# Mutating a nanobody against a DUF3052 protein

The target is a bacterial DUF3052 domain-containing protein.

Target sequence: MTPLFKKLNYKGQEQILVVNAPESFKKELDALAQSTEVIIYSDSAKPEAVTFALCFVMTQAEIDRFISTVERKLPGDVVIWICYPKASSKRYKCDFNRDTGFGILGDYGLEAVRQVAIDEDWSALRFRKVEYIKNITRRESFALTKEAKRRTNRRGE

Starting nanobody, numbered sequentially rather than by an antibody scheme: QVQLQESGGGLVQAGGSLRLSCAASGSISGIQAMGWYRQAPGKEREQVAGITVFGGTNYADSVKGRFTISRDNDTVYLQMNSLKPEDTAVYYCAAGPRRFSSDSSGAAYWGQGTQVTVSS

All structures and binding changes here are computational predictions, not experimental observations.

## S to K at position 105

Problem: Binder S105, in CDR3, grazes target E23 and Y92. Can lysine here be regarded as beneficial?

Solution: No, it is predicted to be highly detrimental. No reliable pose emerges; perhaps the long side chain lacks room.

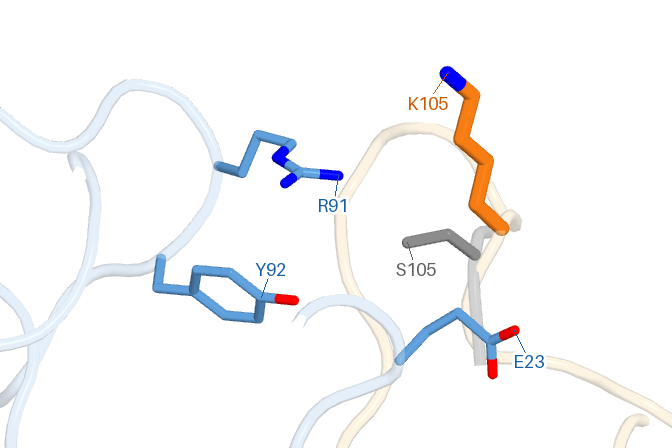
S to K at position 105 on the parent's pose, with the old side chain gray, the new orange, and target E23, R91 and Y92 blue. The close-ups each come from a single predicted structure, whose polar contacts are dashed; the discussion ignores those that don't recur across predictions.

## F to L at position 100

Problem: Binder F100, in CDR3, only brushes target Y92. Would leucine be a step backward?

Solution: Yes, predicted binding worsens sharply, and the pose is uncertain. So slight a contact does not explain the loss.

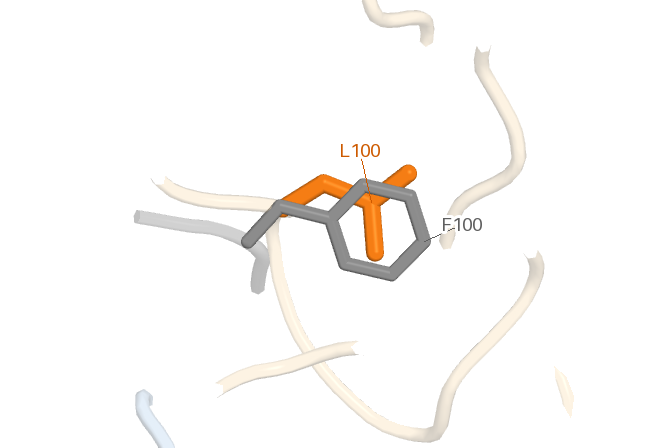
F to L at position 100 on the parent's pose.

## T to P at position 52, G to L at 56, S to D at 102

Problem: Binder T52, in CDR2, rests against target N20 and hydrogen-bonds to E62. Binder G56 skims target T59 and E62, and binder S102 skims target K90 and R91. What happens with all three mutations?

Solution: Modelled binding deteriorates greatly, with no dependable pose. Proline lacks threonine's hydrogen-bonding hydroxyl, but any of the mutations could be responsible.

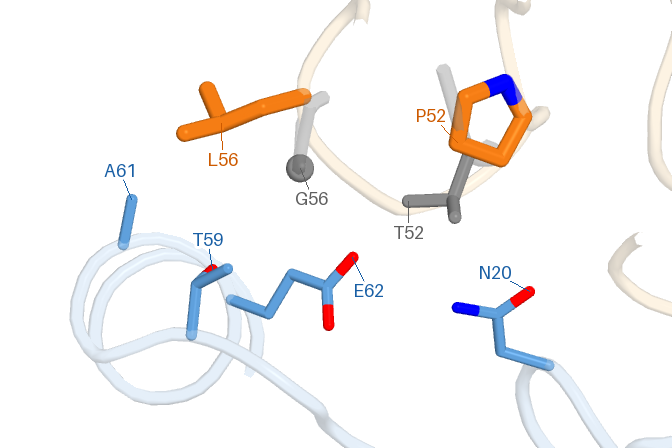
G to L at position 56 and T to P at 52, with target N20, T59, A61 and E62.

## S to T at position 29, V to L at 53, F to R at 54

Problem: Binder S29 grazes target S42, and binder V53 grazes target N20, Y41 and R65. In CDR2, F54 nestles among target V19, Y41, C55, E62, R65, F66 and V70. Can this variant out-bind the parent sequence?

Solution: No, it is predicted to fall far short and cannot be placed reliably. A charge in that largely hydrophobic pocket is a plausible but unisolated cause.

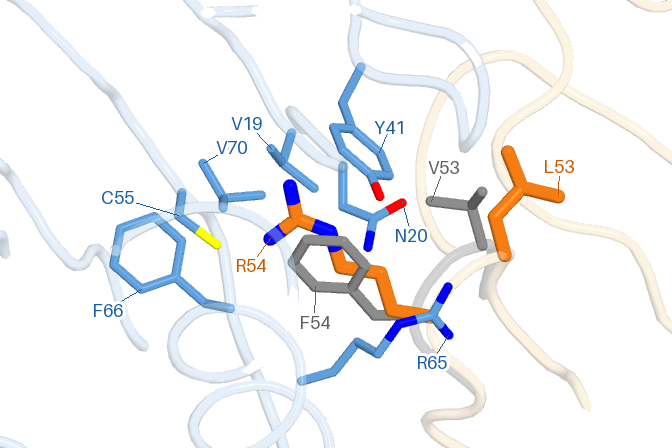
F to R at position 54 and V to L at 53 on the parent's pose, near target V19, Y41, R65 and F66.

## S to D at position 102

Problem: Binder S102, in CDR3, lightly touches target K90 and R91. What's the likely effect of aspartate alone?

Solution: No real change is predicted, so the parent sequence stays. Despite the positive charges nearby, D102 finds no lasting partner, and binder S101 loses contact with target R91.

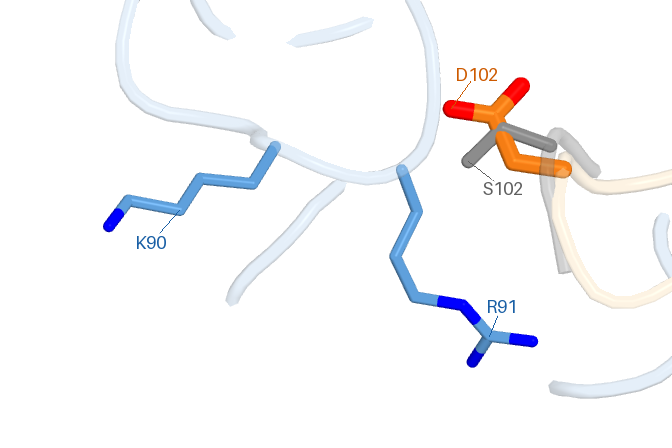
S to D at position 102, with target K90 and R91.

## Q to N at position 32, F to T at 100, S to M at 101

Problem: Binder Q32, in CDR1, hydrogen-bonds to the target backbone at N20 and Y41 and leans on I40. Binder F100 brushes target Y92, while binder S101 rests against target R91 and Y92. Do these mutations damage the interface?

Solution: Yes, computed binding suffers badly, leaving the pose unresolved. The shorter asparagine may not reach the backbone, though the other mutations could also contribute.

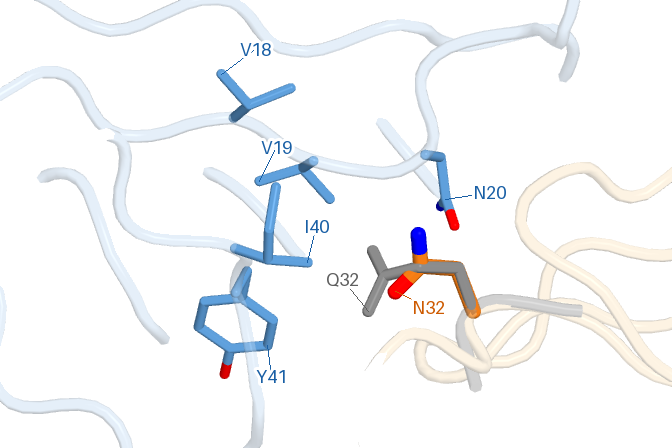
Q to N at position 32 on the parent's pose, near target N20, I40 and Y41.

## S to Q at position 101, S to V at 102, S to I at 105

Problem: Of these CDR3 serines, S101 sits against target R91 and Y92, while the others only graze the target. Can enlarging all three be regarded as beneficial?

Solution: No, it is predicted to be detrimental, with no trustworthy pose. This stretch may prefer small residues.

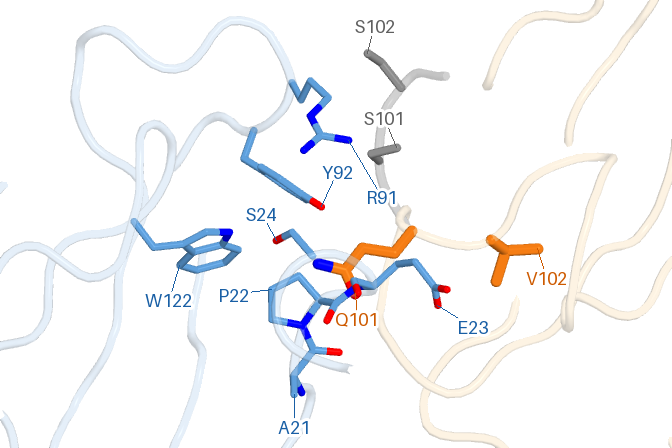
S to Q at position 101 and S to V at 102 on the parent's pose, near target P22, E23, R91 and Y92.

## R to I at position 99

Problem: Binder R99, in CDR3, lies against target N20, V57, M58, Y92 and W122. It also forms a salt bridge with target E62 and hydrogen-bonds to the backbone of A21 and F56. Would isoleucine be a step backward?

Solution: No, it is a large predicted step forward and becomes the parent sequence. I99 keeps the backbone bond to target A21 and contacts N20, P22, M58, Y92 and W122. This largely nonpolar patch seems to suit a compact hydrophobe, even without the salt bridge, perhaps because burying arginine's charge is costly.

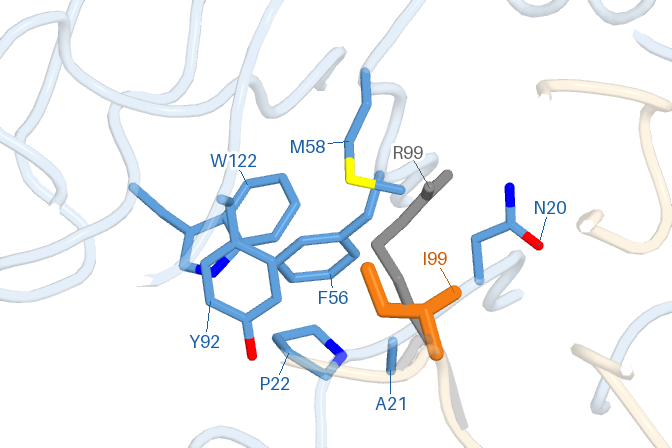
R to I at position 99, with target N20, P22, M58, Y92 and W122.

## G to R at position 30

Problem: Binder G30, in CDR1, just reaches target I40. What happens to binding with arginine here?

Solution: Predicted binding deteriorates. R30 also merely grazes target I40, so the contacts offer no explanation.

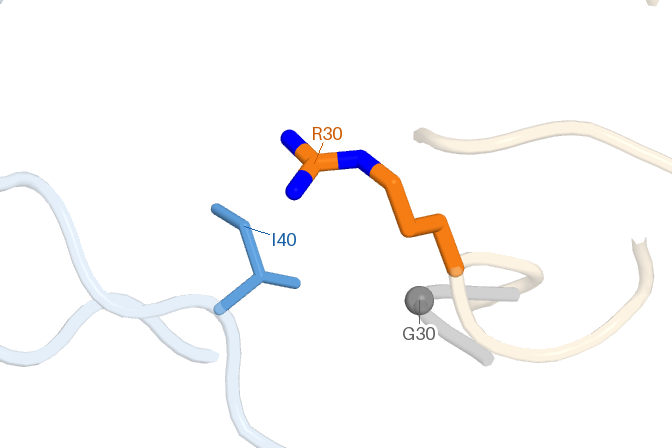
G to R at position 30, with target I40.

## F to Y at position 54, R to I at 98, I to Y at 99

Problem: Binder F54 occupies the pocket by target V19 and F66, and binder I99 the patch by target M58 and W122. Binder R98 lies along target A21, P22, E23 and K26, forming a salt bridge with E23. Can this variant out-bind the parent sequence?

Solution: No, it falls far short in the prediction, without a credible pose. Either tyrosine might crowd its site, but the effects cannot be separated.

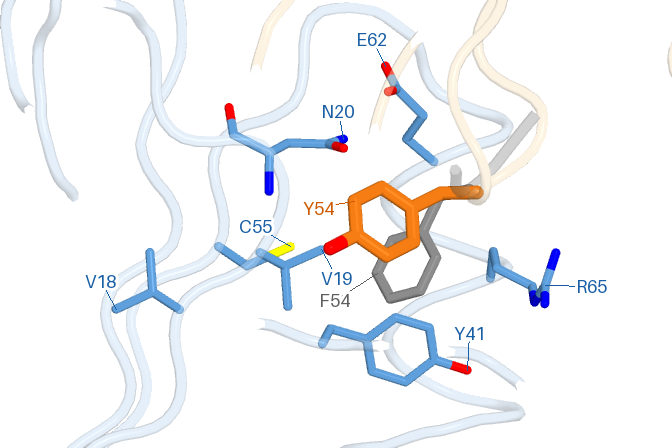
F to Y at position 54 on the parent's pose, near target V19, Y41, C55 and E62.

## S to I at position 101

Problem: Binder S101 now rests against target Y92. What's the likely effect of isoleucine?

Solution: A large loss in binding is predicted. I101 makes no stable contact. Binder Q32 gains contacts with target V18 and V19, but binder T52 and F54 lose packing against target E62 and C55 respectively, and binder R98 loses its salt bridge. The branched side chain may shift the whole binder.

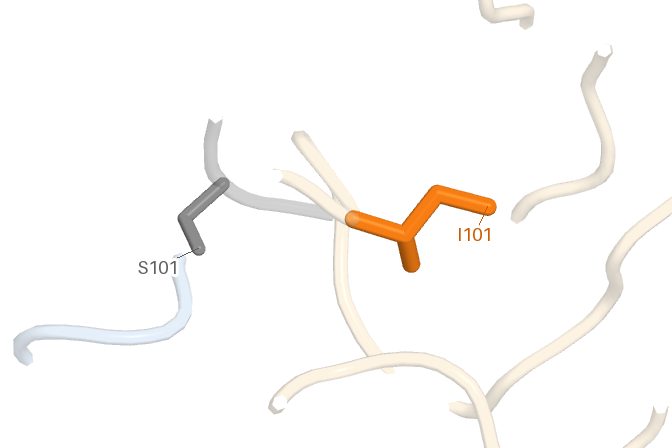
S to I at position 101, with the parent laid onto the variant's pose.

## Q to M at position 32

Problem: Binder Q32 still touches target I40 and bonds to the backbone of N20 and Y41. Does methionine damage the interface?

Solution: Yes, modelled binding suffers severely, and no convincing pose remains. Methionine is similar in length but has no amide, which suggests that those hydrogen bonds matter.

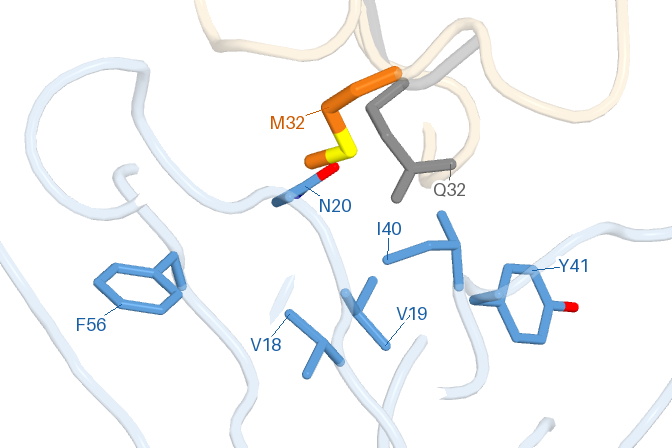
Q to M at position 32 on the parent's pose, near target N20, I40 and Y41.

## F to L at position 54

Problem: Binder F54 contacts target V19, Y41, C55, E62, R65 and F66. Can the smaller leucine be regarded as beneficial?

Solution: Yes, it is predicted to be beneficial, and this variant becomes the parent sequence. L54 fits against target V19, N20, E62, R65 and F66. Binder R71 gains a salt bridge with target D43, and binder S102 settles against target R91. A smaller hydrophobe may let the binder seat more closely.

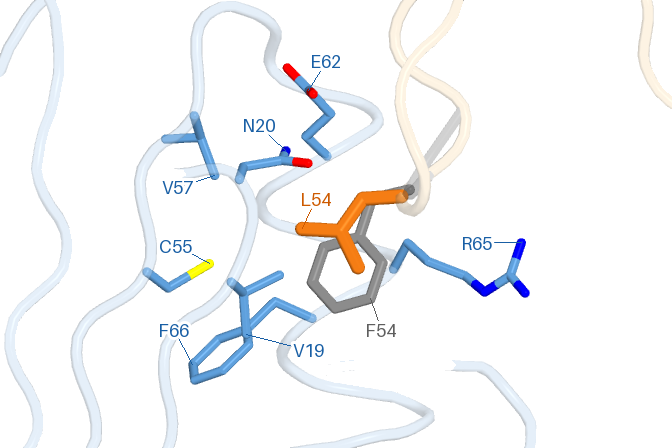
F to L at position 54, with target V19, N20, E62, R65 and F66.

## G to R at position 30, G to D at 55, R to Y at 98

Problem: Binder G30 grazes target I40, binder G55 has no regular partner, and binder R98 pairs with target E23 while lying along A21, P22 and K26. Would these mutations be a step backward?

Solution: No, they are a predicted step forward, and all three enter the parent sequence. Binder D55 forms a salt bridge with target R65. Binder Y98 keeps arginine's packing without its salt bridge, while the backbone of binder G106 hydrogen-bonds to target E23. R30 still only grazes target I40 and was unfavorable alone, so the gain plausibly comes from D55, Y98 or both.

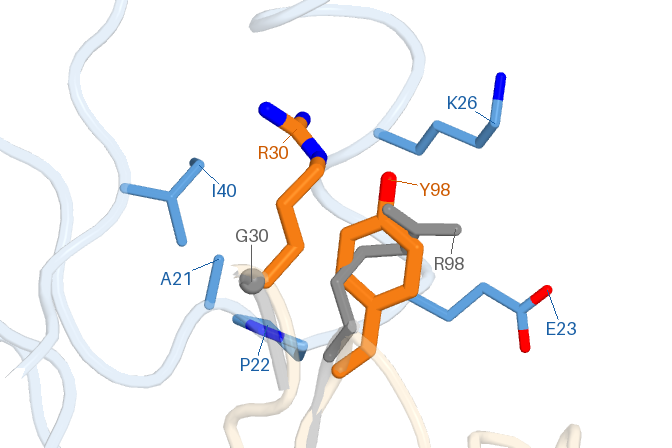
R to Y at position 98 and G to R at 30, with target A21, P22, E23, K26 and I40.

## G to L at position 56

Problem: Binder G56, in CDR2, skims target T59 and E62. What happens with leucine alone?

Solution: Computed binding deteriorates steeply. L56 presses against target E62, but binder T52 loses its hydrogen bond there and its contact with target N20, and binder I99 parts from target M58. The added bulk may wedge the interface open.

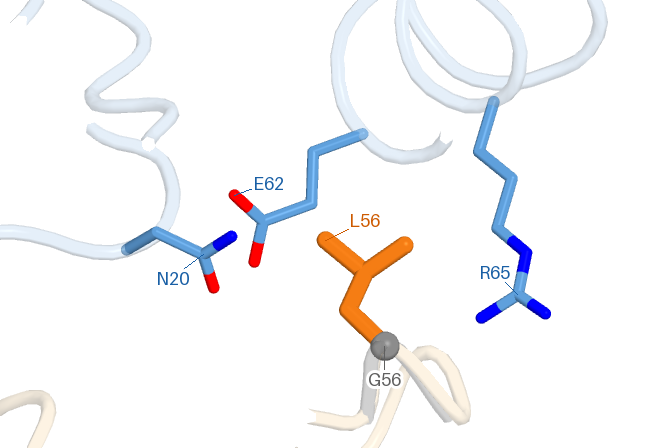
G to L at position 56, with the parent laid onto the variant's pose, near target N20, E62 and R65.

## What this target wants from a binder

The best design carries G to R at position 30, F to L at 54, G to D at 55, R to Y at 98 and R to I at 99. It is predicted to bind far better than the start, with a confidently modelled interface.

Final sequence: QVQLQESGGGLVQAGGSLRLSCAASGSISRIQAMGWYRQAPGKEREQVAGITVLDGTNYADSVKGRFTISRDNDTVYLQMNSLKPEDTAVYYCAAGPYIFSSDSSGAAYWGQGTQVTVSS

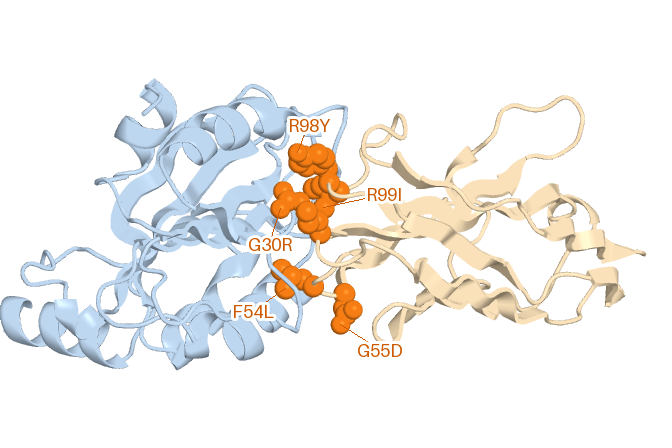
The final complex, with the target pale blue, the binder pale orange and the mutated side chains as orange spheres.

The predictions favor compact hydrophobes at two binder positions: isoleucine at 99, against target M58, Y92 and W122, and leucine at 54, against target V19 and F66. They also favor keeping the binder's hydrogen bonds, from Q32 to the target backbone and probably from T52 to target E62. An acid at 55 facing target R65 and tyrosine at 98 along target P22 and E23 are supported only as part of a combined variant.

The predictions disfavor bulky replacements for binder G56 and S101, lysine at 105, leucine at 100 and loss of the amide at 32. Even a residue that scarcely meets the target may not be free to change.